Scientist: The target is signal peptidase I from Chloroflexota: MFQIIKIKNRSMEPNFHNNDIILAKNWDTSKSLKRKQVVIAKLSDEYIIKRIIGLPKDKILISEGSIFINRTPFDEPYLDGLPKTYGTEEVEYTIPDDHVFLIGDYRNYSHAVDSRKLGAVHISKIIAISILKLWSNK

The starting minibinder is: SSPEKALERMKRTVREESPAPVLSIKAELRKDKNGDEYFRVRIRFKDDDGDDEEVEVVIFKSYFSEDDRPIFKLEN

The two are predicted to dock like this:
């Protein structure tokens, strides 16, 4: 089952802009998730759109502007190498079962609130996966 | 015309900016029961499990505004 969603934030720039229109596929916990998928999640009473960077049991380290998963450099072609990713920087973080690590594509957005601040997000908060972009408001 | 330009822009956006691989986009000009013209756009793509999927999106030609943004509706 699909839905049409109008994006109302800047956290996924430059890949998604405010007022972009997307087609999303409804998701629930009976289904799997994959790294690099763009998801819509409901946190409290607010909807967010972010990219899955880490899956359950992944060991994530953000160091020197790069992401390492399970001690391997994580390739992020959707960023085209920029901008660099900075976090709390000091500690390898193991993602709990039934959680994902979500980061916005706008990696140096000063107001960004994602897993770098909030920690991993329980998969029950994910409601849909972004599939198509129908209209770009660049 | 602006509606046809909007359709071509939508097709380009779907092909170039979508997370999923797009297999085909086919648009047909149709009239509803009131004679209002609309585009019926069928988009085939690979879903998150790698299966072929298809959706139909409807865009009415009557929409012109400074936003120049089509109204999208899903057909079930």
């Amino acid at each position: 089952m699909f839905q049409i969603i109008k994006i109302k934030n800047r956290s996924m720039e430059p890949n998604f802009h405010n007022n972009d229109i997307i087609l999303a596929k409804n998701w629930d916990t009976s289904k799997s998730l994959k790294r690099k998928q763009v998801v819509i999640a409901k946190l409290s009473d607010e909807y967010i759109i972010k990219r899955i960077i880490g899956l359950p049991k992944d060991k994530i380290l953000i160091s020197e502007g790069s992401i390492f998963i399970n001690r391997t450099p994580f390739d992020e072609p959707y960023l085209d190498g920029l901008p660099k990713t900075y976090g709390t920087e000091e500690v390898e973080y193991t993602i709990p079962d039934d959680h994902v690590f979500l980061i916005g594509d706008y990696r140096n957005y000063s107001h960004a609130v994602d897993s770098r601040k909030l920690g991993a997000v329980h998969i029950s908060k994910i409601i849909a996966i972004s599939i198509l972009k129908l209209w770009s408001n660049k | 015309s602006s509606p046809e330009k909007a359709l071509e822009r939508m097709k380009r956006t779907v092909r170039e900016e979508s997370p999923a691989p797009v297999l085909s986009i086919k648009a047909e000009l149709r009239k509803d029961k009131n004679g209002d013209e609309y585009f019926r756009v069928r988009i085939r793509f690979k879903d998150d499990d790698g299966d072929d999927e298809e959706v139909e999106v409807v865009i009415f030609k009557s929409y012109f505004s400074e936003d120049d943004r089509p109204i999208f509706k899903l057909e079930n």

All structures and binding outcomes here are computed predictions, with no experiment behind them.

Is the binder with D68->P tighter or looser than this parent sequence?

Colleague: Neither; predicted affinity is about the same, so the parent sequence stays. Aspartate and proline alike only graze target W135 from this loop position.

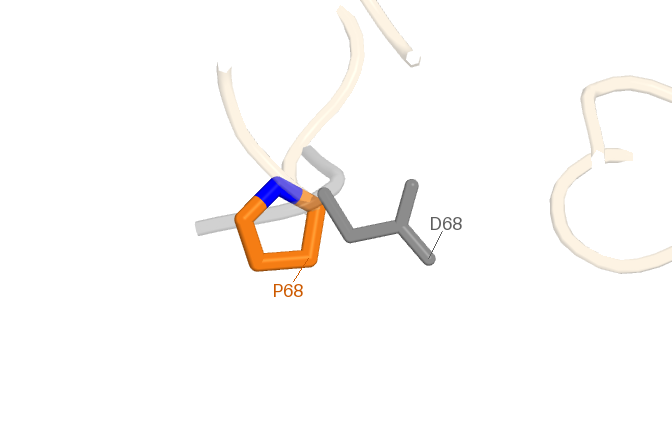
D68->P is shown with the old side chain gray and the new one orange; target residues, blue in close-ups, are too distant to appear. Here and below, any dashes link polar atoms that lie close in one sampled model; the discussion ignores those that don't recur across predictions.

Scientist: Is binding lost with N34->D?

Colleague: No, it's predicted to be preserved. Neither residue makes lasting contact with the target from this loop, and the edit isn't kept.

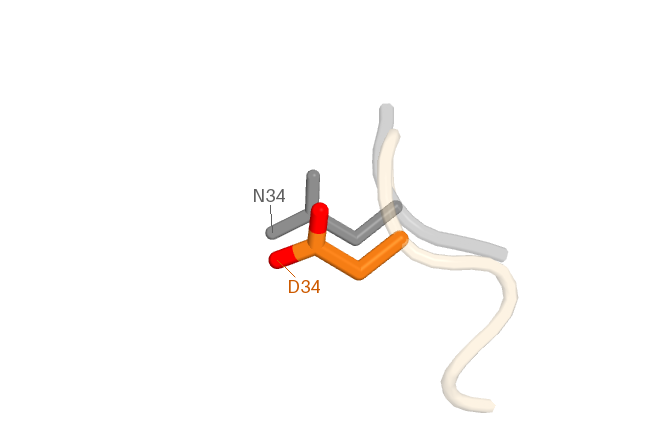
N34->D is shown with no target residue near enough to draw.

Scientist: Suppose someone swaps in D48->A. Is that an upgrade?

Colleague: Yes, a predicted upgrade, and it enters the parent sequence. The loop aspartate forms a salt bridge with target K25, hydrogen-bonds through its backbone to target K34 and rests against target I129. Alanine only brushes target K34 and Q37, while binder M10 gains target L134 and binder P19 gains target F16. Removing a charge from an acidic loop may help, but the local contacts don't explain the gain.

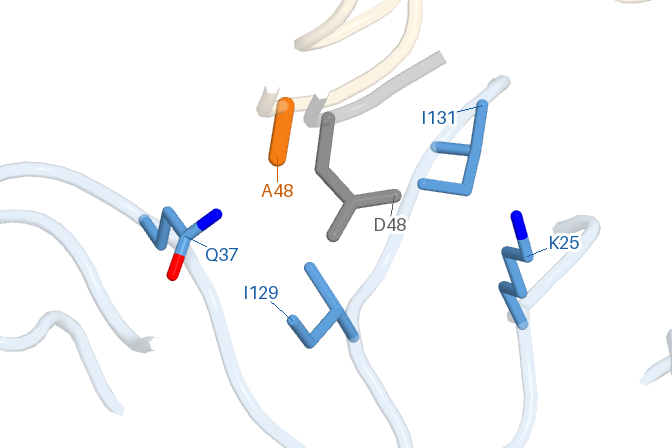
D48->A is shown with target K25, Q37, I129 and I131.

Scientist: Does R9->K/S18->G bind more tightly or more loosely than the parent sequence?

Colleague: More loosely in the prediction, so it's dropped. In the first helix, lysine keeps arginine's contact with target W135 and its hydrogen bond to the target S136 backbone. In the following loop, glycine still bonds to target K133 but loses serine's contact with target L132. The binder shifts, and its V14 loses a backbone hydrogen bond to target K133. Either edit could be responsible.

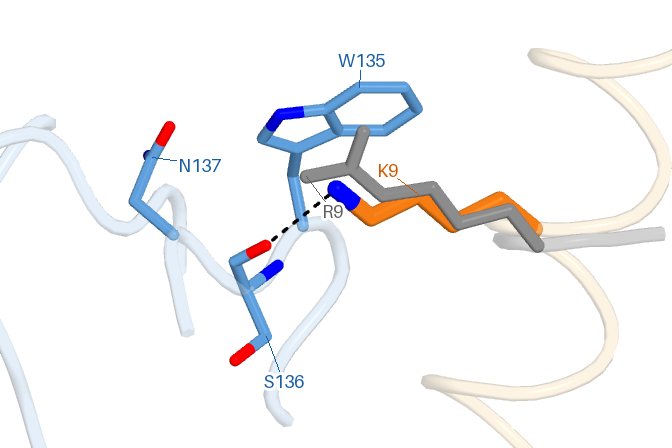
R9->K is shown with target W135, S136 and N137.

Scientist: Is binding lost with S18->P/V55->A?

Colleague: Yes, predicted binding declines sharply, and neither edit stays. Proline gives up serine's contacts with target L132 and K133, and the backbone bond between binder V14 and target K133 goes too. In the third strand, alanine keeps target F2 but no longer reaches target L23. A distorted loop and thinner hydrophobic packing may both contribute.

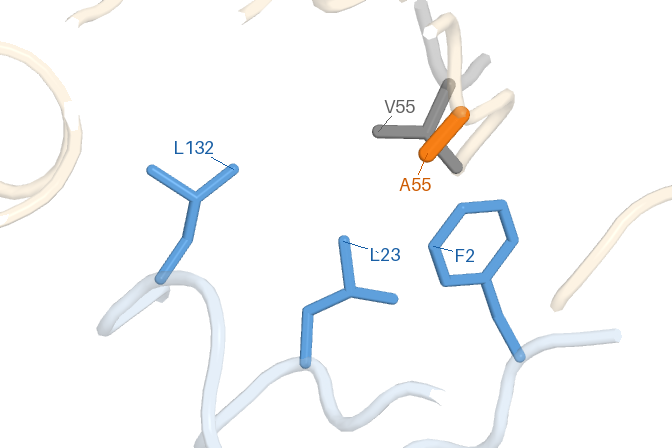
V55->A is shown with target F2, L23 and L132.

Scientist: Would R9->L/P19->W be an upgrade?

Colleague: No, a predicted downgrade, so the parent sequence stands. Tryptophan keeps the loop proline's partners and adds target I22, K133 and a backbone bond to target I131. Leucine still lies against target W135, but its side chain cannot hydrogen-bond to target S136, and binder E17 also loses its bond there. A wider footprint doesn't guarantee a better design.

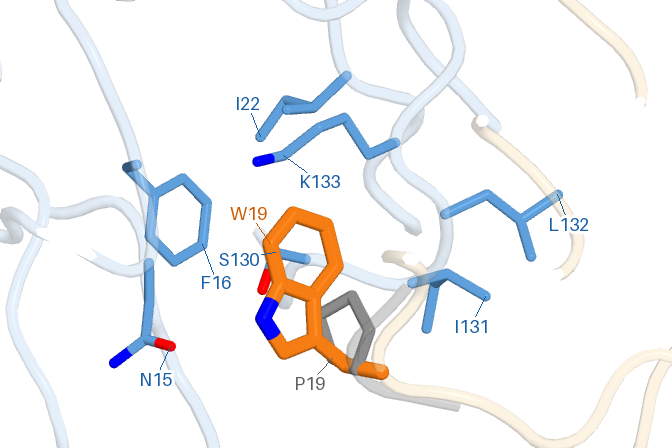
P19->W is shown with target F16, I22 and S130 through K133.

Scientist: Is V14->Y/E17->K tighter or looser?

Colleague: Far looser by prediction, and it's discarded. In the parent sequence, helix residue V14 bonds to the target K133 backbone and touches target L134, while binder E17 forms salt bridges with target K133 and K138. The edited binder can't be placed reliably, so its contacts are unknown. Plausibly, lysine repels those target lysines and tyrosine crowds the backbone pairing.

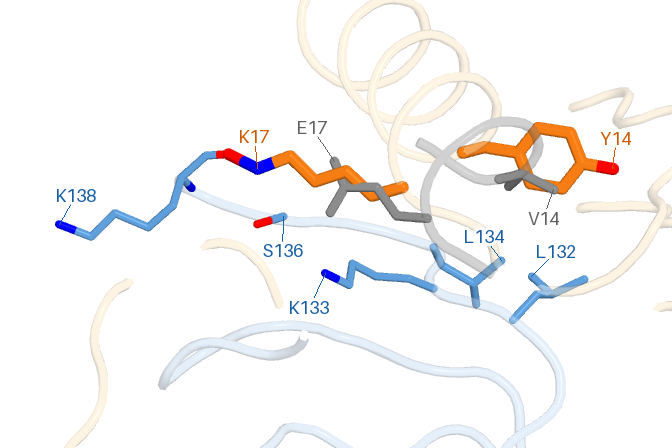
V14->Y/E17->K is shown with target L132, K133, L134, S136 and K138.

Scientist: Is binding lost with T13->N/R69->T?

Colleague: No, it's predicted to improve, and both edits join the parent sequence. The helix threonine lies along target K133 through S136; asparagine touches just W135 and S136 of that stretch, but adds a hydrogen bond to the S136 backbone. Binder R69, in a loop, holds a positive charge near target K6, whereas threonine is neutral and sits against target I21. The new bond and the relief of repulsion could each help, and their effects aren't separated.

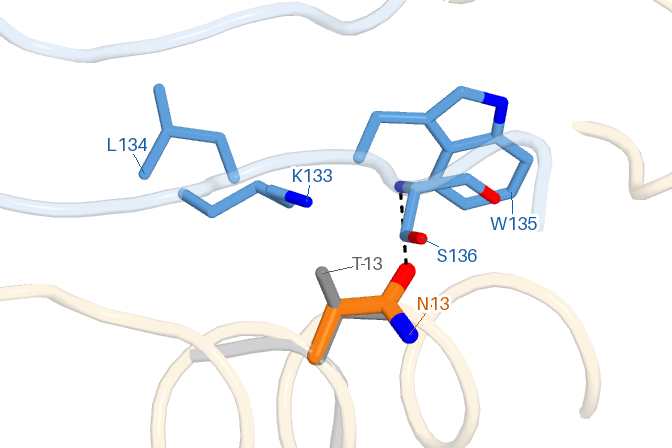
T13->N is shown with target K133, L134, W135 and S136.

Scientist: Suppose the edits are F45->Y/F72->M. Is that an upgrade?

Colleague: No, a computed downgrade, so both are left out. In the second strand, tyrosine keeps target I131 and L132 but loses target F2. In the loop, methionine keeps target L134 and W135 but loses target I21. This hydrophobic surface may favor plain phenyl rings over an added hydroxyl or a flexible chain.

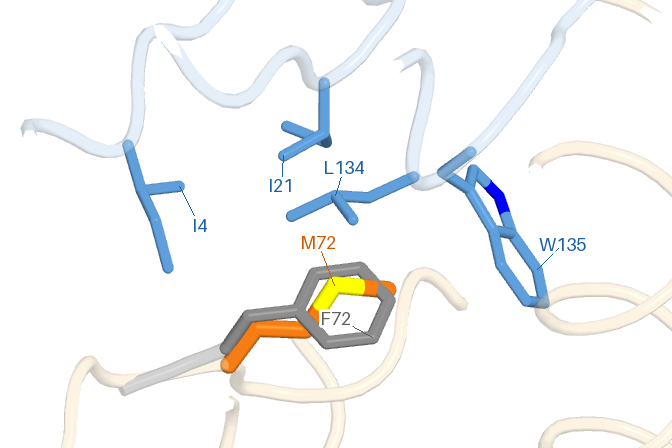
F72->M is shown with target I4, I21, L134 and W135.

Scientist: Relative to the parent sequence, is V55->R/F72->R tighter or looser?

Colleague: Much looser, as modelled, and it's set aside. Binder R55 retains target F2 but not L23. Binder R72 leaves target I21, L134 and W135 and merely skims target I4, I5 and Y47 as the binder shifts. Burying charges against such a nonpolar patch is probably too costly.

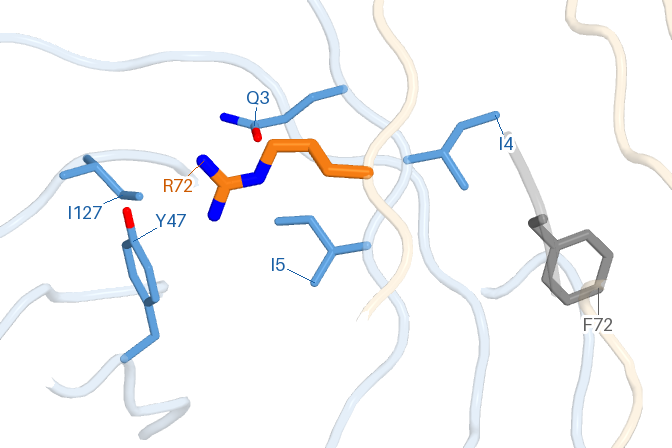
F72->R is shown with the old binder laid onto the new pose, beside target Q3, I4, I5, Y47 and I127.

Scientist: Is binding lost with R9->L alone?

Colleague: Yes, predicted binding declines, so arginine stays. Leucine keeps the contact with target W135 but loses the bond to the target S136 backbone, and binder E17 again loses its bond to that serine. This edit could therefore account for the earlier decline with R9->L/P19->W.

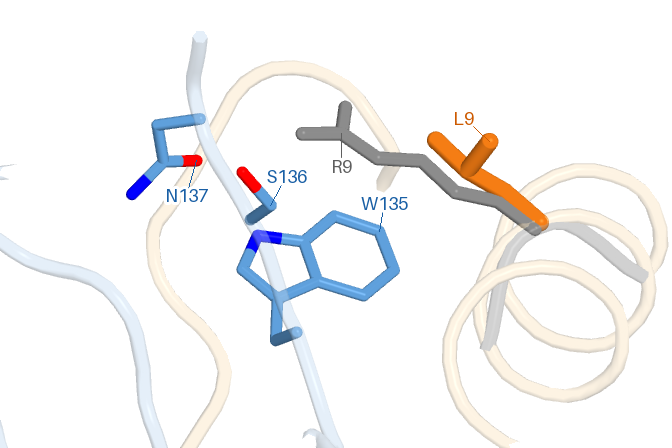
R9->L is shown with target W135, S136 and N137.

Scientist: Would swapping in F45->L/E66->R be an upgrade?

Colleague: No, it's expected to be a downgrade and isn't carried forward. Leucine holds target I131 and L132 but, like tyrosine, loses target F2. The loop glutamate only grazes target W135, and arginine finds no stable partner. Both designs that edit binder F45 suggest its reach to target F2 matters, though neither isolates it.

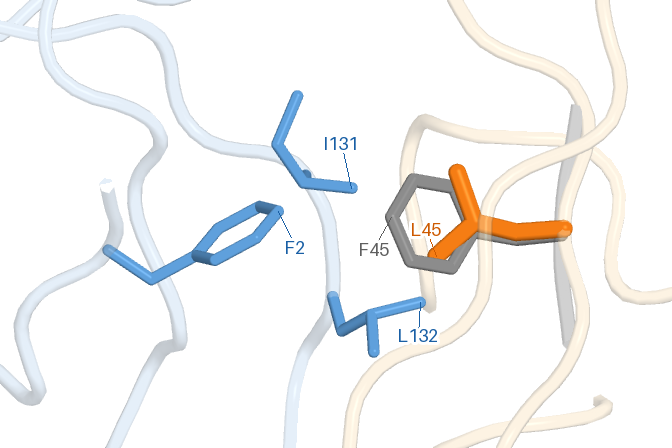
F45->L is shown with target F2, I131 and L132.

Scientist: Does R9->W make a tighter or a looser binder?

Colleague: A far looser one in the prediction, so it's rejected. Tryptophan spreads over target L134, W135 and S136 without arginine's hydrogen bond. The binder moves, its M10 and N13 lose target W135, and N13 loses its bond to target S136. The bulky ring seems to displace its helix neighbours.

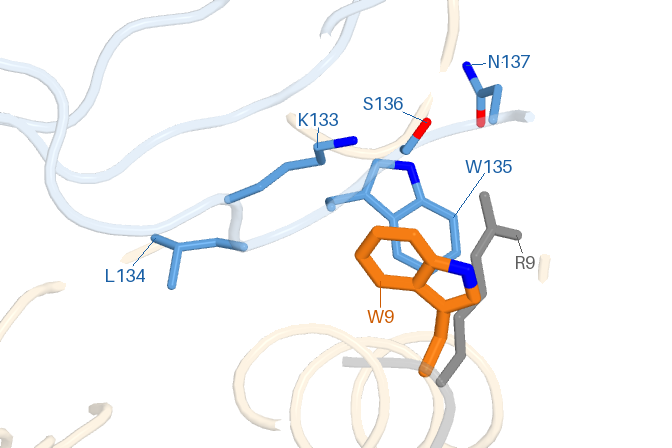
R9->W is shown with target K133 through N137.

Scientist: Is binding lost with K5->R?

Colleague: No, modelled binding is preserved, and the parent sequence is unchanged. This helix position keeps its charge and has no persistent target contact either way.

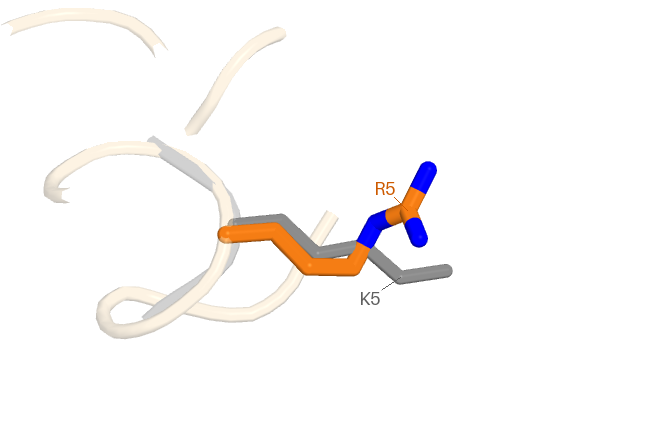
K5->R is shown with no target residue close enough to draw.

Scientist: Suppose someone makes A48->Y/L74->M. Is that an upgrade?

Colleague: No, a predicted downgrade, and neither is kept. Tyrosine adds packing against target Q37, I129 and I131 and a bond to the target S130 backbone. Near the binder's C-terminus, methionine keeps target I4 and L23 but loses leucine's contacts with target F2 and Q3. That loss may outweigh the gains, or tyrosine may itself be unhelpful.

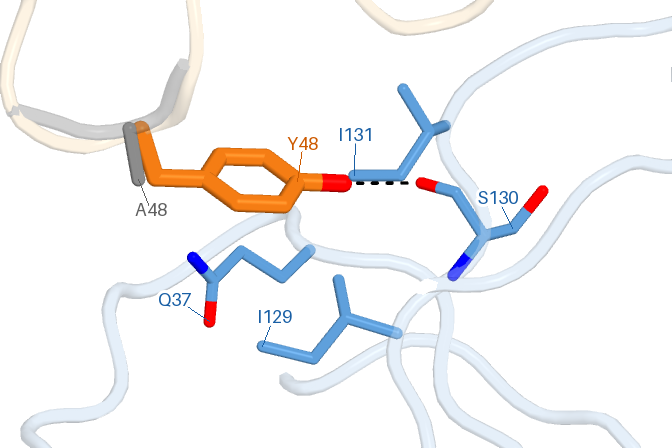
A48->Y is shown with target Q37, I129, S130 and I131.

Scientist: Is A6->S/S18->N tighter or looser than the parent sequence?

Colleague: Predicted to be far looser, so it's dropped. The helix serine still touches target W135, and asparagine keeps the old contacts with target L132 and K133, so the edited positions explain little. Nearby, binder V14 loses its backbone bond to target K133, as in the other designs that edit binder S18. Serine may set the shape of this turn, though it is never edited alone.

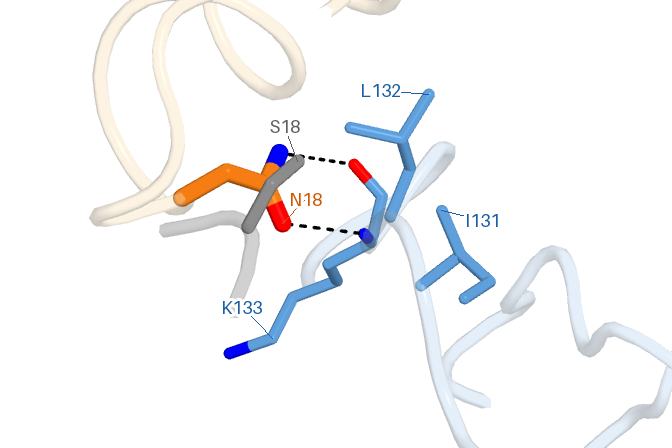
S18->N is shown with target I131, L132 and K133.

Scientist: Is binding lost with R9->Q?

Colleague: Yes, computed binding declines, and arginine remains. Glutamine keeps both the contact with target W135 and the bond to the target S136 backbone, so those alone seem insufficient. Binder F64 loses target W135, and binder E17 loses its bond to target S136, as it does in the lysine and leucine designs. Arginine's length and flat, charged tip may help organize its neighbours.

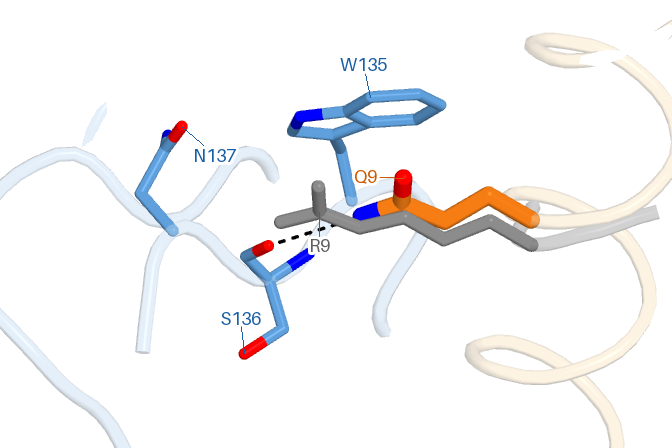
R9->Q is shown with target W135, S136 and N137.

Scientist: Which design is best overall?

Colleague: The one carrying T13->N/D48->A/R69->T, with a confidently modelled interface and far better predicted binding than the start: SSPEKALERMKRNVREESPAPVLSIKAELRKDKNGDEYFRVRIRFKDADGDDEEVEVVIFKSYFSEDDTPIFKLEN

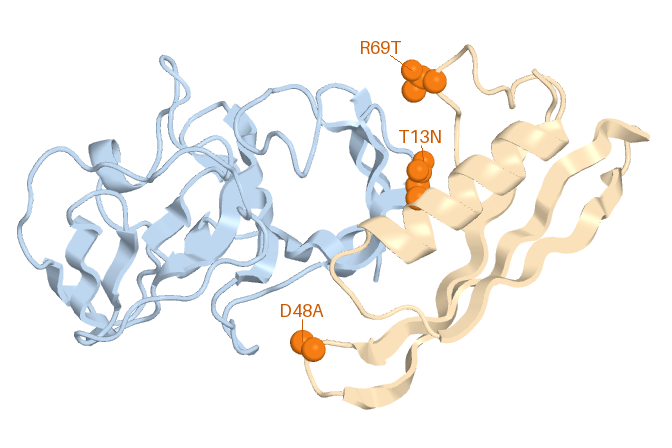
The final complex is shown with the target pale blue, the binder pale orange and the side chains that differ from the start as orange spheres.

Scientist: What does this target want from a binder?

Colleague: The predictions favor a helix and loop that follow target I131 through S136 and hydrogen-bond to its backbone. On the binder, that means arginine at 9, a compact valine at 14 and serine at 18, with glutamate at 17 facing target K133 and K138. They also favor hydrophobic binder residues F45, V55, F72 and L74 covering target F2, I4, I21, L23, L132, L134 and W135. Alanine is preferred to aspartate at binder position 48, and asparagine at 13 is favored together with a small, neutral threonine at 69.

They disfavor replacing binder R9 and, judging from paired edits, reshaping the turn at binder S18, charging or trimming the hydrophobic patch, and placing positive charge beside target lysines. Edits at positions with little target contact make little predicted difference, and the designs that add contacts through a bulky aromatic lose others and fare worse.